# Editing a nanobody against a BrnT family toxin

The target is a BrnT family toxin from Pseudomonadota, possibly a single domain of it: MAITFDPKKRAITLKERSIDFATDAAKVFAGKTATFTSEQPGHGEVREVTVGWLGDRVVMMVWTQRGDDRHVISMRYCHAGDEKKLLERFKQT

The starting binder is a nanobody: DVQLVESGGGLVQPGGSLRLSCAASESISDDDDMAWYRQGPGEQRELVAVILEDDIAWYADSVKGRFTISRDNAKNMVYLLMSNLRPEDTAVYYCNRLDSEPWGQGTQVTVSS

Here is the predicted structure of the unmutated complex.
Amino acid sequence: MAITFDPKKRAITLKERSIDFATDAAKVFAGKTATFTSEQPGHGEVREVTVGWLGDRVVMMVWTQRGDDRHVISMRYCHAGDEKKLLERFKQT
Amino acid sequence: DVQLVESGGGLVQPGGSLRLSCAASESISDDDDMAWYRQGPGEQRELVAVILEDDIAWYADSVKGRFTISRDNAKNMVYLLMSNLRPEDTAVYYCNRLDSEPWGQGTQVTVSS
Repeated sequence: MAITFDPKKRAITLKERSIDFATDAAKVFAGKTATFTSEQPGHGEVREVTVGWLGDRVVMMVWTQRGDDRHVISMRYCHAGDEKKLLERFKQT
Repeated sequence: DVQLVESGGGLVQPGGSLRLSCAASESISDDDDMAWYRQGPGEQRELVAVILEDDIAWYADSVKGRFTISRDNAKNMVYLLMSNLRPEDTAVYYCNRLDSEPWGQGTQVTVSS
């Protein structure tokens, strides 16, 4: 399984959020996570949302399956407050 | 400072449908995580649905498949379409940004035979 992404989106996200798809997405997938499928795709692709950890901060990662690859669409740090409740509602492994 | 006004509640028979609306006094954007909560008689307020960027949605198991959250950022509106309603869906429904403390008055939904 490989991780892919749009290089322009990677650059913007790195500059604005200090998260690098190229290195940080794999770190999130390797840790404790909870993943749900969006019930309302905004266009023709089914989107997955993974909530996990980057360091000691909770992150949310939107991605879609493309063949054998995971294509990362966005990553952001979660807002304080209810993010722990969302993690608890999602099954973690 | 932002005010959120819920509407669209009412009395409905089991199996019926309602569409709740949430009007925001200020602009909401795709970066705003918006949510519907509900509080039944004698119960704690519980999270029902969340809408995230790109219209990604999460639903509590108790409503999954029956409720649909949506938004129209141009109109500063968030919606909750409720279908196949059950008596246990009876509650005051609240709209808010996820993590926000000021609650509106909510809108009462009563599902009764």

Residues are numbered sequentially along each chain, without an antibody numbering scheme. Every structure and binding effect here is computed, not measured.

The site is a stretch of the target's strands, with neighbouring loops and helices. The binder meets it mainly through CDR2, where L52, I56 and W58 cover nonpolar target residues including F36, V49, M60, V62 and F90. The binder's D33 and D54 form salt bridges with the target's R76 and R47, respectively. This is the first working design.

Trial 1. The edit is I56F, and the computed effect on binding is negative. The binder's I56 sits against the target's F36, S38, R47, V49 and V62. The variant cannot be placed reliably, so its contacts are unknown, but a rigid aromatic ring may be too large for this space. The edit is dropped.

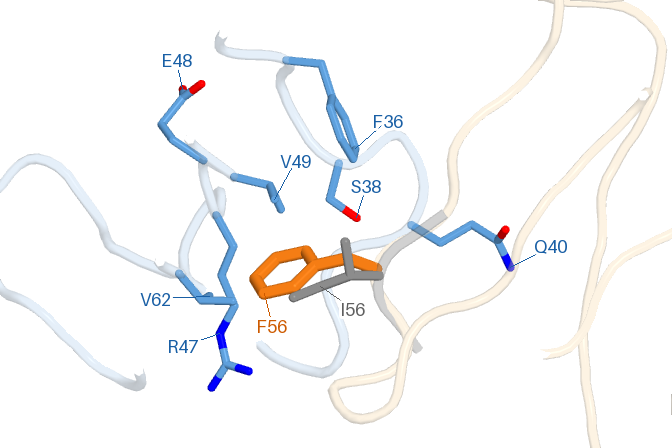
I56F laid onto the earlier pose, with the old side chain gray, the new one orange, and target residues including F36, R47, V49 and V62 blue. Throughout, dashed lines are the polar contacts of just the one model drawn; a bond that most other predictions lack is treated as absent in the text.

Trial 2. With D31K, D55W and L98G, the predicted grip on the target loosens. The original residues, one in each CDR, only graze the target: D31 at H79, D55 at S38 and Q40, and L98 at D82 and L86. No dependable pose emerges, and the effects of charge reversal, added bulk and a lost side chain cannot be separated. None is kept.

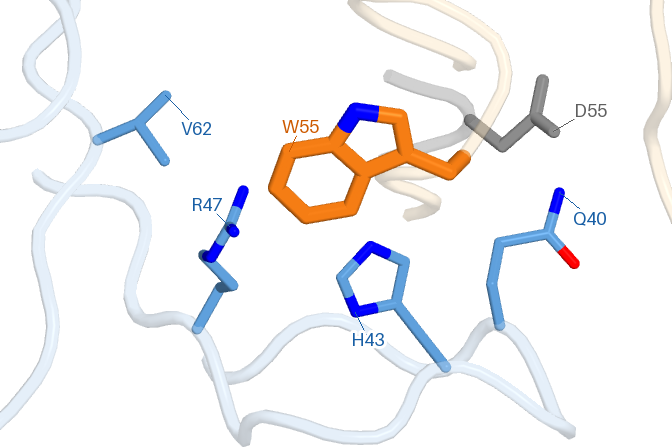
D55W with the target's Q40, H43, R47 and V62.

Trial 3. If the binder is given L52Y and D99T, it is expected to bind better. Y52 rests on the target's M60, as leucine did, but offers a broader surface. In CDR3, D99 lay close to the target's like-charged D82, whereas neutral T99 packs against it. Better packing or relief of repulsion could explain the gain. Both edits enter the working design.

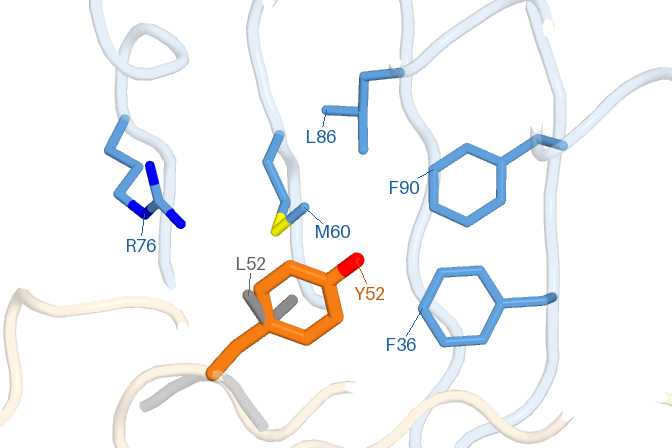
L52Y with the target's F36, M60, R76, L86 and F90.

Trial 4. For I51A with E53S, the predicted call is much worse. In CDR2, I51 only brushes the target's Q40, while E53 forms a salt bridge with the target's R17. Serine cannot supply that charge, and alanine may support the loop less well. With no trustworthy pose, both explanations are tentative. The working design stands.

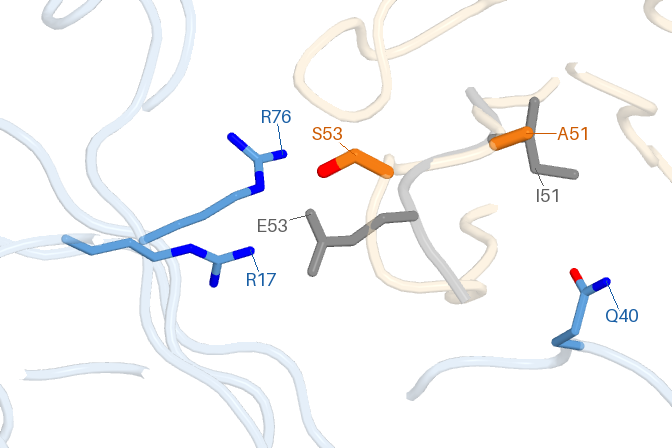
E53S and I51A with the target's R17, Q40 and R76.

Trial 5. The edits are I51Y, A57Y and Y59I, and by the model's reckoning the variant is a much weaker binder. A57 hydrogen-bonds through its backbone to the target's S38 and lies against Q40, to which the binder's Y59 also bonds. The new rings may crowd this stretch, and isoleucine lacks tyrosine's hydroxyl, but the variant's placement is too uncertain to tell. All are discarded.

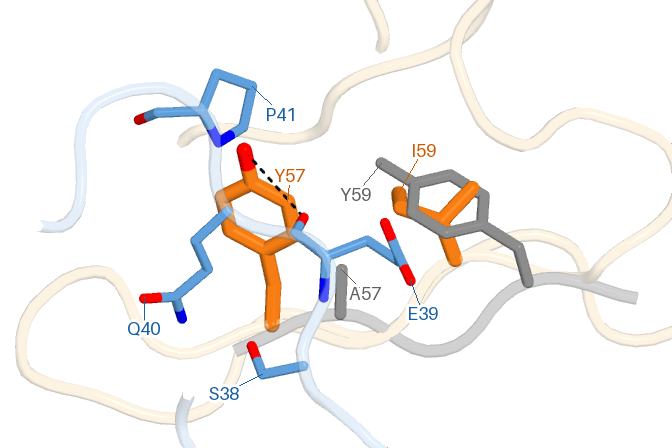
A57Y and Y59I with the target's S38, E39, Q40 and P41.

Trial 6. D33G is computed to be unfavorable for binding. In CDR1, D33 pairs with the target's R76, whereas glycine makes no lasting contact. The binder's D55 also loses its backbone hydrogen bond to the target's Q40. This lone edit suggests that the acid helps anchor CDR1, and D33 stays.

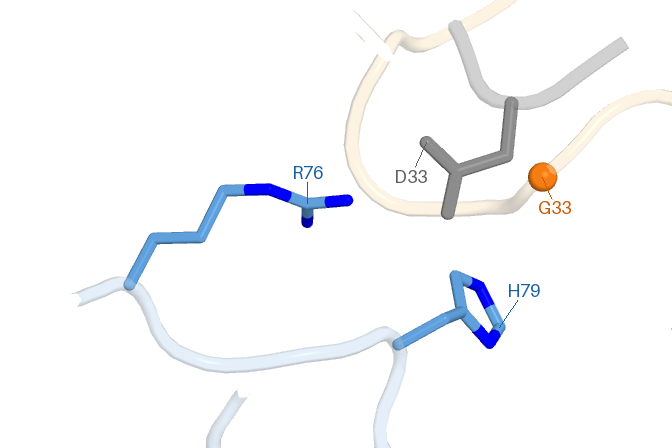
D33G with the target's R76 and H79.

Trial 7. With S29K, L98R and T99D, the modelled grip tightens greatly. Position 29 makes no steady contact before or after. Where L98 skimmed the target's L86, R98 lies against H79, forms a salt bridge with D82 and makes a backbone hydrogen bond to K85. The restored D99 now lies against the target's K85 and pairs with R89, which the binder's D33 and V50 also reach. Arginine may satisfy the acid that previously repelled D99, although no edit is tested alone. All three are carried forward.

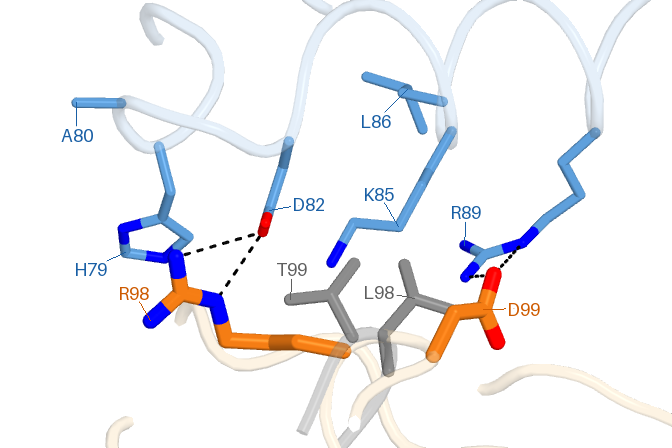
L98R and T99D with the target's H79, D82, K85, L86 and R89.

Trial 8. Given D54I and A57G, the binder is predicted to bind worse. D54 now only lightly touches the target's H43, R47 and S74, while I54 packs against V62 and makes a backbone hydrogen bond to R47. G57 keeps the backbone bond to the target's S38 and adds one to E39, but no longer rests on Q40. The binder's D33 and D99 lose their salt bridges to the target's R89, which may outweigh the local gains. Neither edit is kept.

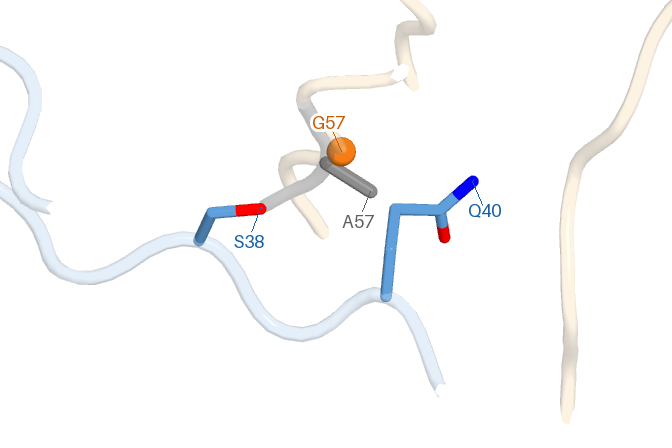
A57G with the target's S38 and Q40.

Trial 9. For Y52F, R98L and D99G, the computed call is much worse. F52 covers the target's F36, M60 and F90 as Y52 does, but lacks the hydroxyl to bond with R89. L98 settles on the target's L86, G99 scarcely reaches D82, and CDR3's salt bridges disappear. Nonpolar contact seems a poor substitute for this polar network, though the blame cannot be divided. The working design is unchanged.

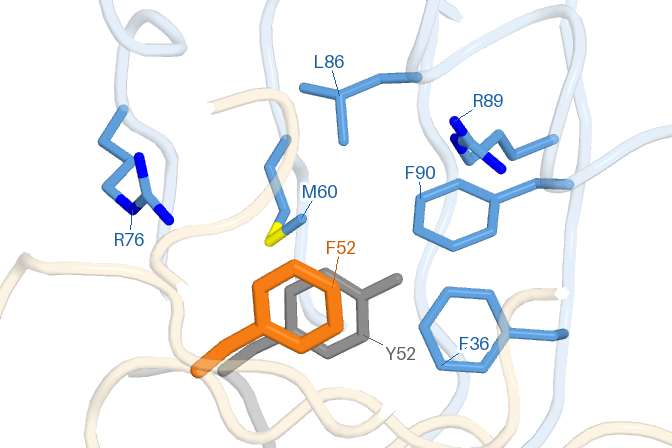
Y52F with the target's F36, M60, R89 and F90.

Trial 10. D54A gives, by the model's estimate, a far weaker binder. Like isoleucine earlier, alanine touches the target's V62 and bonds through its backbone to R47. Elsewhere, the binder's D33, L47 and V50 lose the target's R89, and D33 ends up near the like-charged D82. The light contacts of D54 do not explain so large a loss; it may help set the loop's shape or the binder's angle. It is retained.

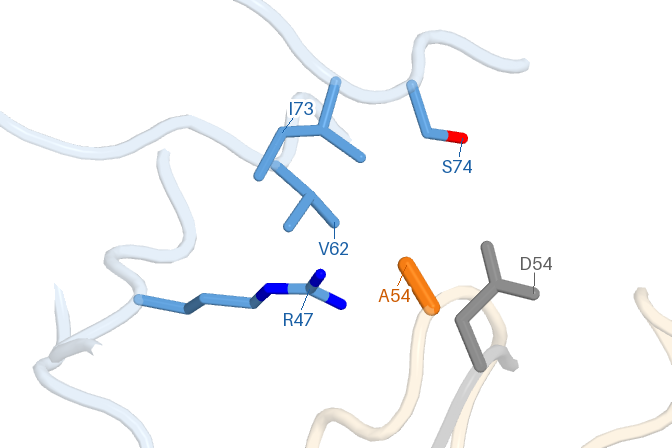
D54A with the target's R47, V62, I73 and S74.

Trial 11. The computed effect of E53K on binding is strongly negative. Glutamate's salt bridge with the target's R17 gives way to a positive lysine beside that positive arginine. Together with the trial containing E53S, this suggests that the position needs an acid. E53 stays.

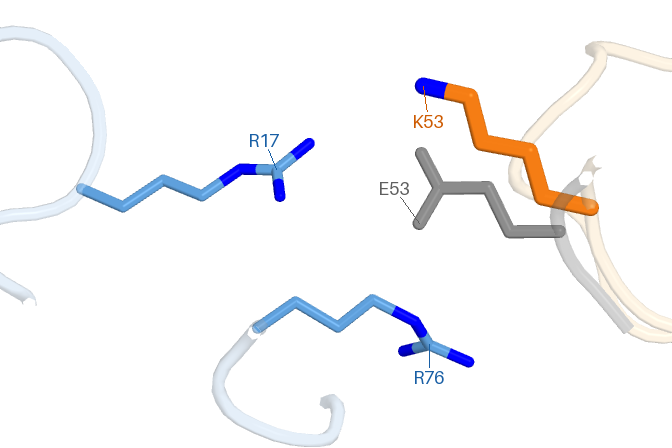
E53K with the target's R17 and R76.

Trial 12. With I56L, Y59F and D99R, the predicted grip loosens sharply. L56 keeps isoleucine's neighbours, while F59 lies against the target's E39 and Q40 without tyrosine's hydrogen bond. R99 turns to the target's H79, abandoning K85 and R89, and the binder's D33, V50 and Y52 also lose R89. Reversing a charge beside basic residues is a plausible cause, but is not isolated. The edits are dropped.

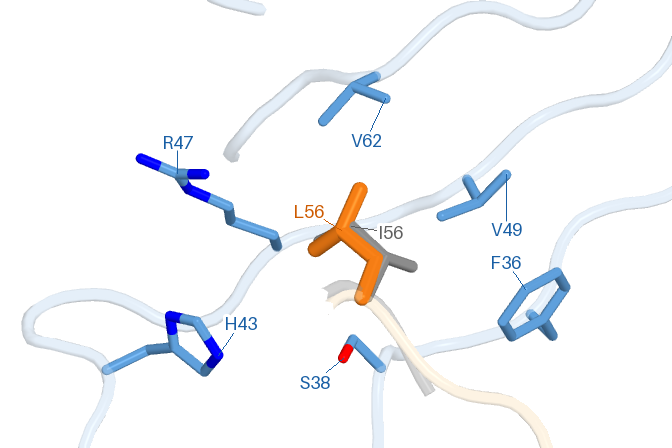
I56L with the target's S38, R47, V49 and V62.

Trial 13. If the binder is given Y52M, it is expected to bind much worse. Methionine still touches the target's F36 and M60, but loses the contact with F90 and the hydrogen bond to R89. A flexible chain apparently cannot replace a ring that covers the nonpolar patch while presenting a hydroxyl at its edge. Y52 remains.

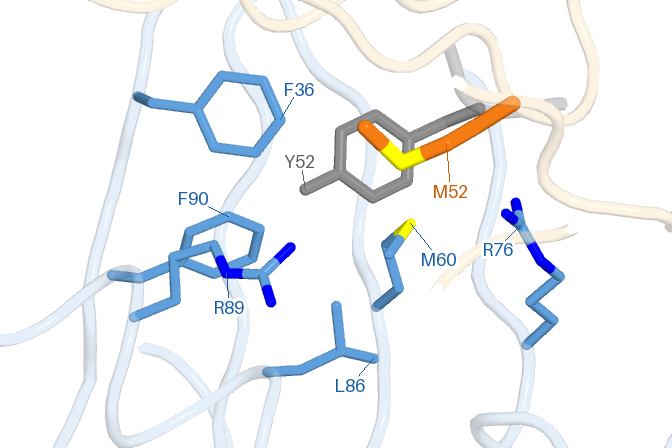
Y52M with the target's F36, M60, R89 and F90.

Trial 14. For D55K with I56L, the modelled call is much worse. The pose shifts: K55 merely rests against the target's Q40, where D55 made hydrogen bonds. L56 leaves the pocket formed by the target's S38, R47, V49 and V62, and only grazes F36, M60, L86 and R89. Leucine stayed seated in trial 12, so the lysine may drive the movement, though that is unproven. Neither edit is adopted.

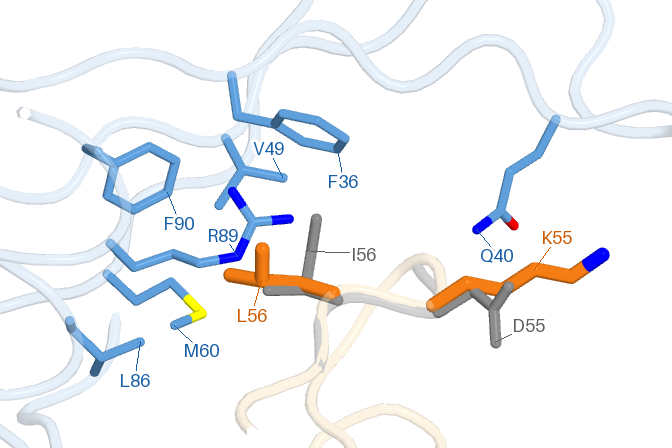
I56L and D55K, with the old binder laid onto the new pose, beside the target's F36, Q40, V49, M60 and R89.

Trial 15. I56V is, by the model's reckoning, a stronger binder than the working design. Valine keeps the contacts with the target's S38, R47, V49 and V62 despite being one carbon smaller. The binder's D54 gains hydrogen bonds to the target's R47 and S74, and D55 gains one to H43 while losing its backbone bond to Q40. The smaller side chain may let the loop settle more closely, consistent with the result for bulky phenylalanine. The edit is carried forward.

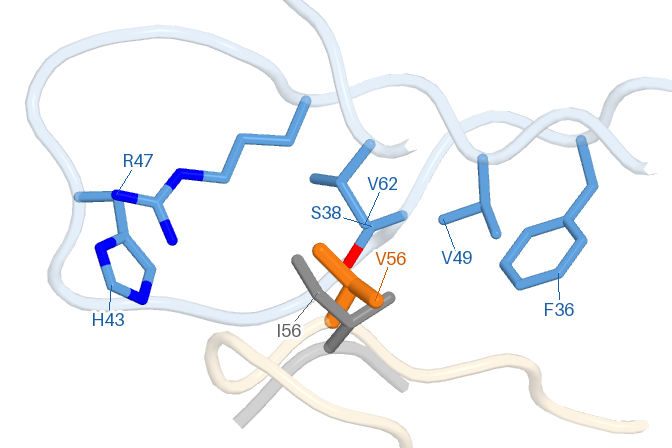
I56V with the target's S38, H43, R47, V49 and V62.

Trial 16. D33Y with D54H is computed to be unfavorable for binding. Y33 lies against the target's D82 but gives up aspartate's salt bridges to R76 and R89. H54 preserves the hydrogen bonds to the target's R47 and S74 and adds packing against I73 and S74. The missing charge at 33 is a plausible cause, as with D33G, but histidine may contribute. Both edits are dropped.

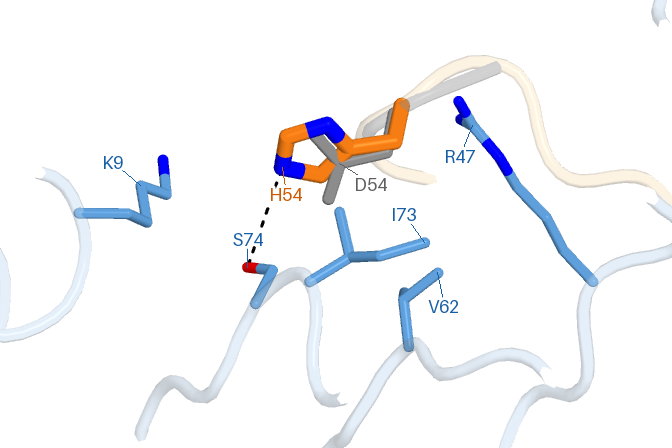
D54H with the target's R47, V62, I73 and S74.

The best design overall comes from trial 15 and carries S29K, L52Y, I56V and L98R, with position 99 back at aspartate. Its interface is modelled with confidence, and it is predicted to bind far better than the start: DVQLVESGGGLVQPGGSLRLSCAASESIKDDDDMAWYRQGPGEQRELVAVIYEDDVAWYADSVKGRFTISRDNAKNMVYLLMSNLRPEDTAVYYCNRRDSEPWGQGTQVTVSS

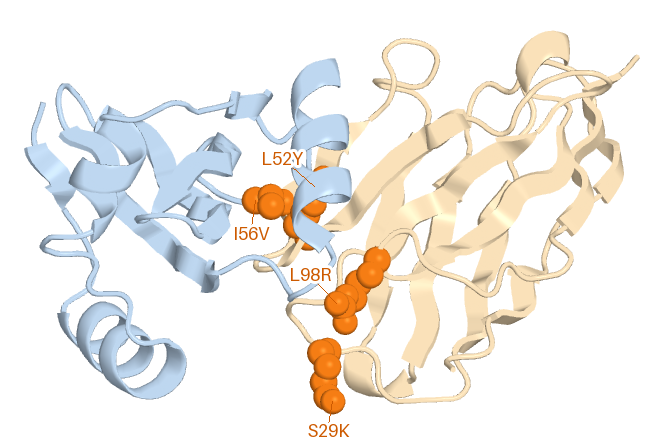
The final complex, with the target pale blue, the binder pale orange and the side chains that differ from the start as orange spheres.

The predictions favor a binder with a closely fitted CDR2. At 52, tyrosine covers the target's F36, M60 and F90 and bonds to R89. At 56, small, branched valine suits the pocket beside the target's V49 and V62. The binder's D54, D55, A57 and Y59 hydrogen-bond to the target's R47, S74, H43, S38 and Q40, with W58 resting on F36.

Around this core, the predictions favor matched charges: E53 for the target's R17 and R76, D33 for R76 and R89, and R98 with D99 for D82 and R89, respectively. They disfavor an aromatic ring at 56, methionine at 52, a positive charge at 53, and removal of the aspartate at 33 or 54. Contacts around the target's R89 deserve checking after any edit, because many variants predicted to be weaker lose them even when the edited residue sits elsewhere.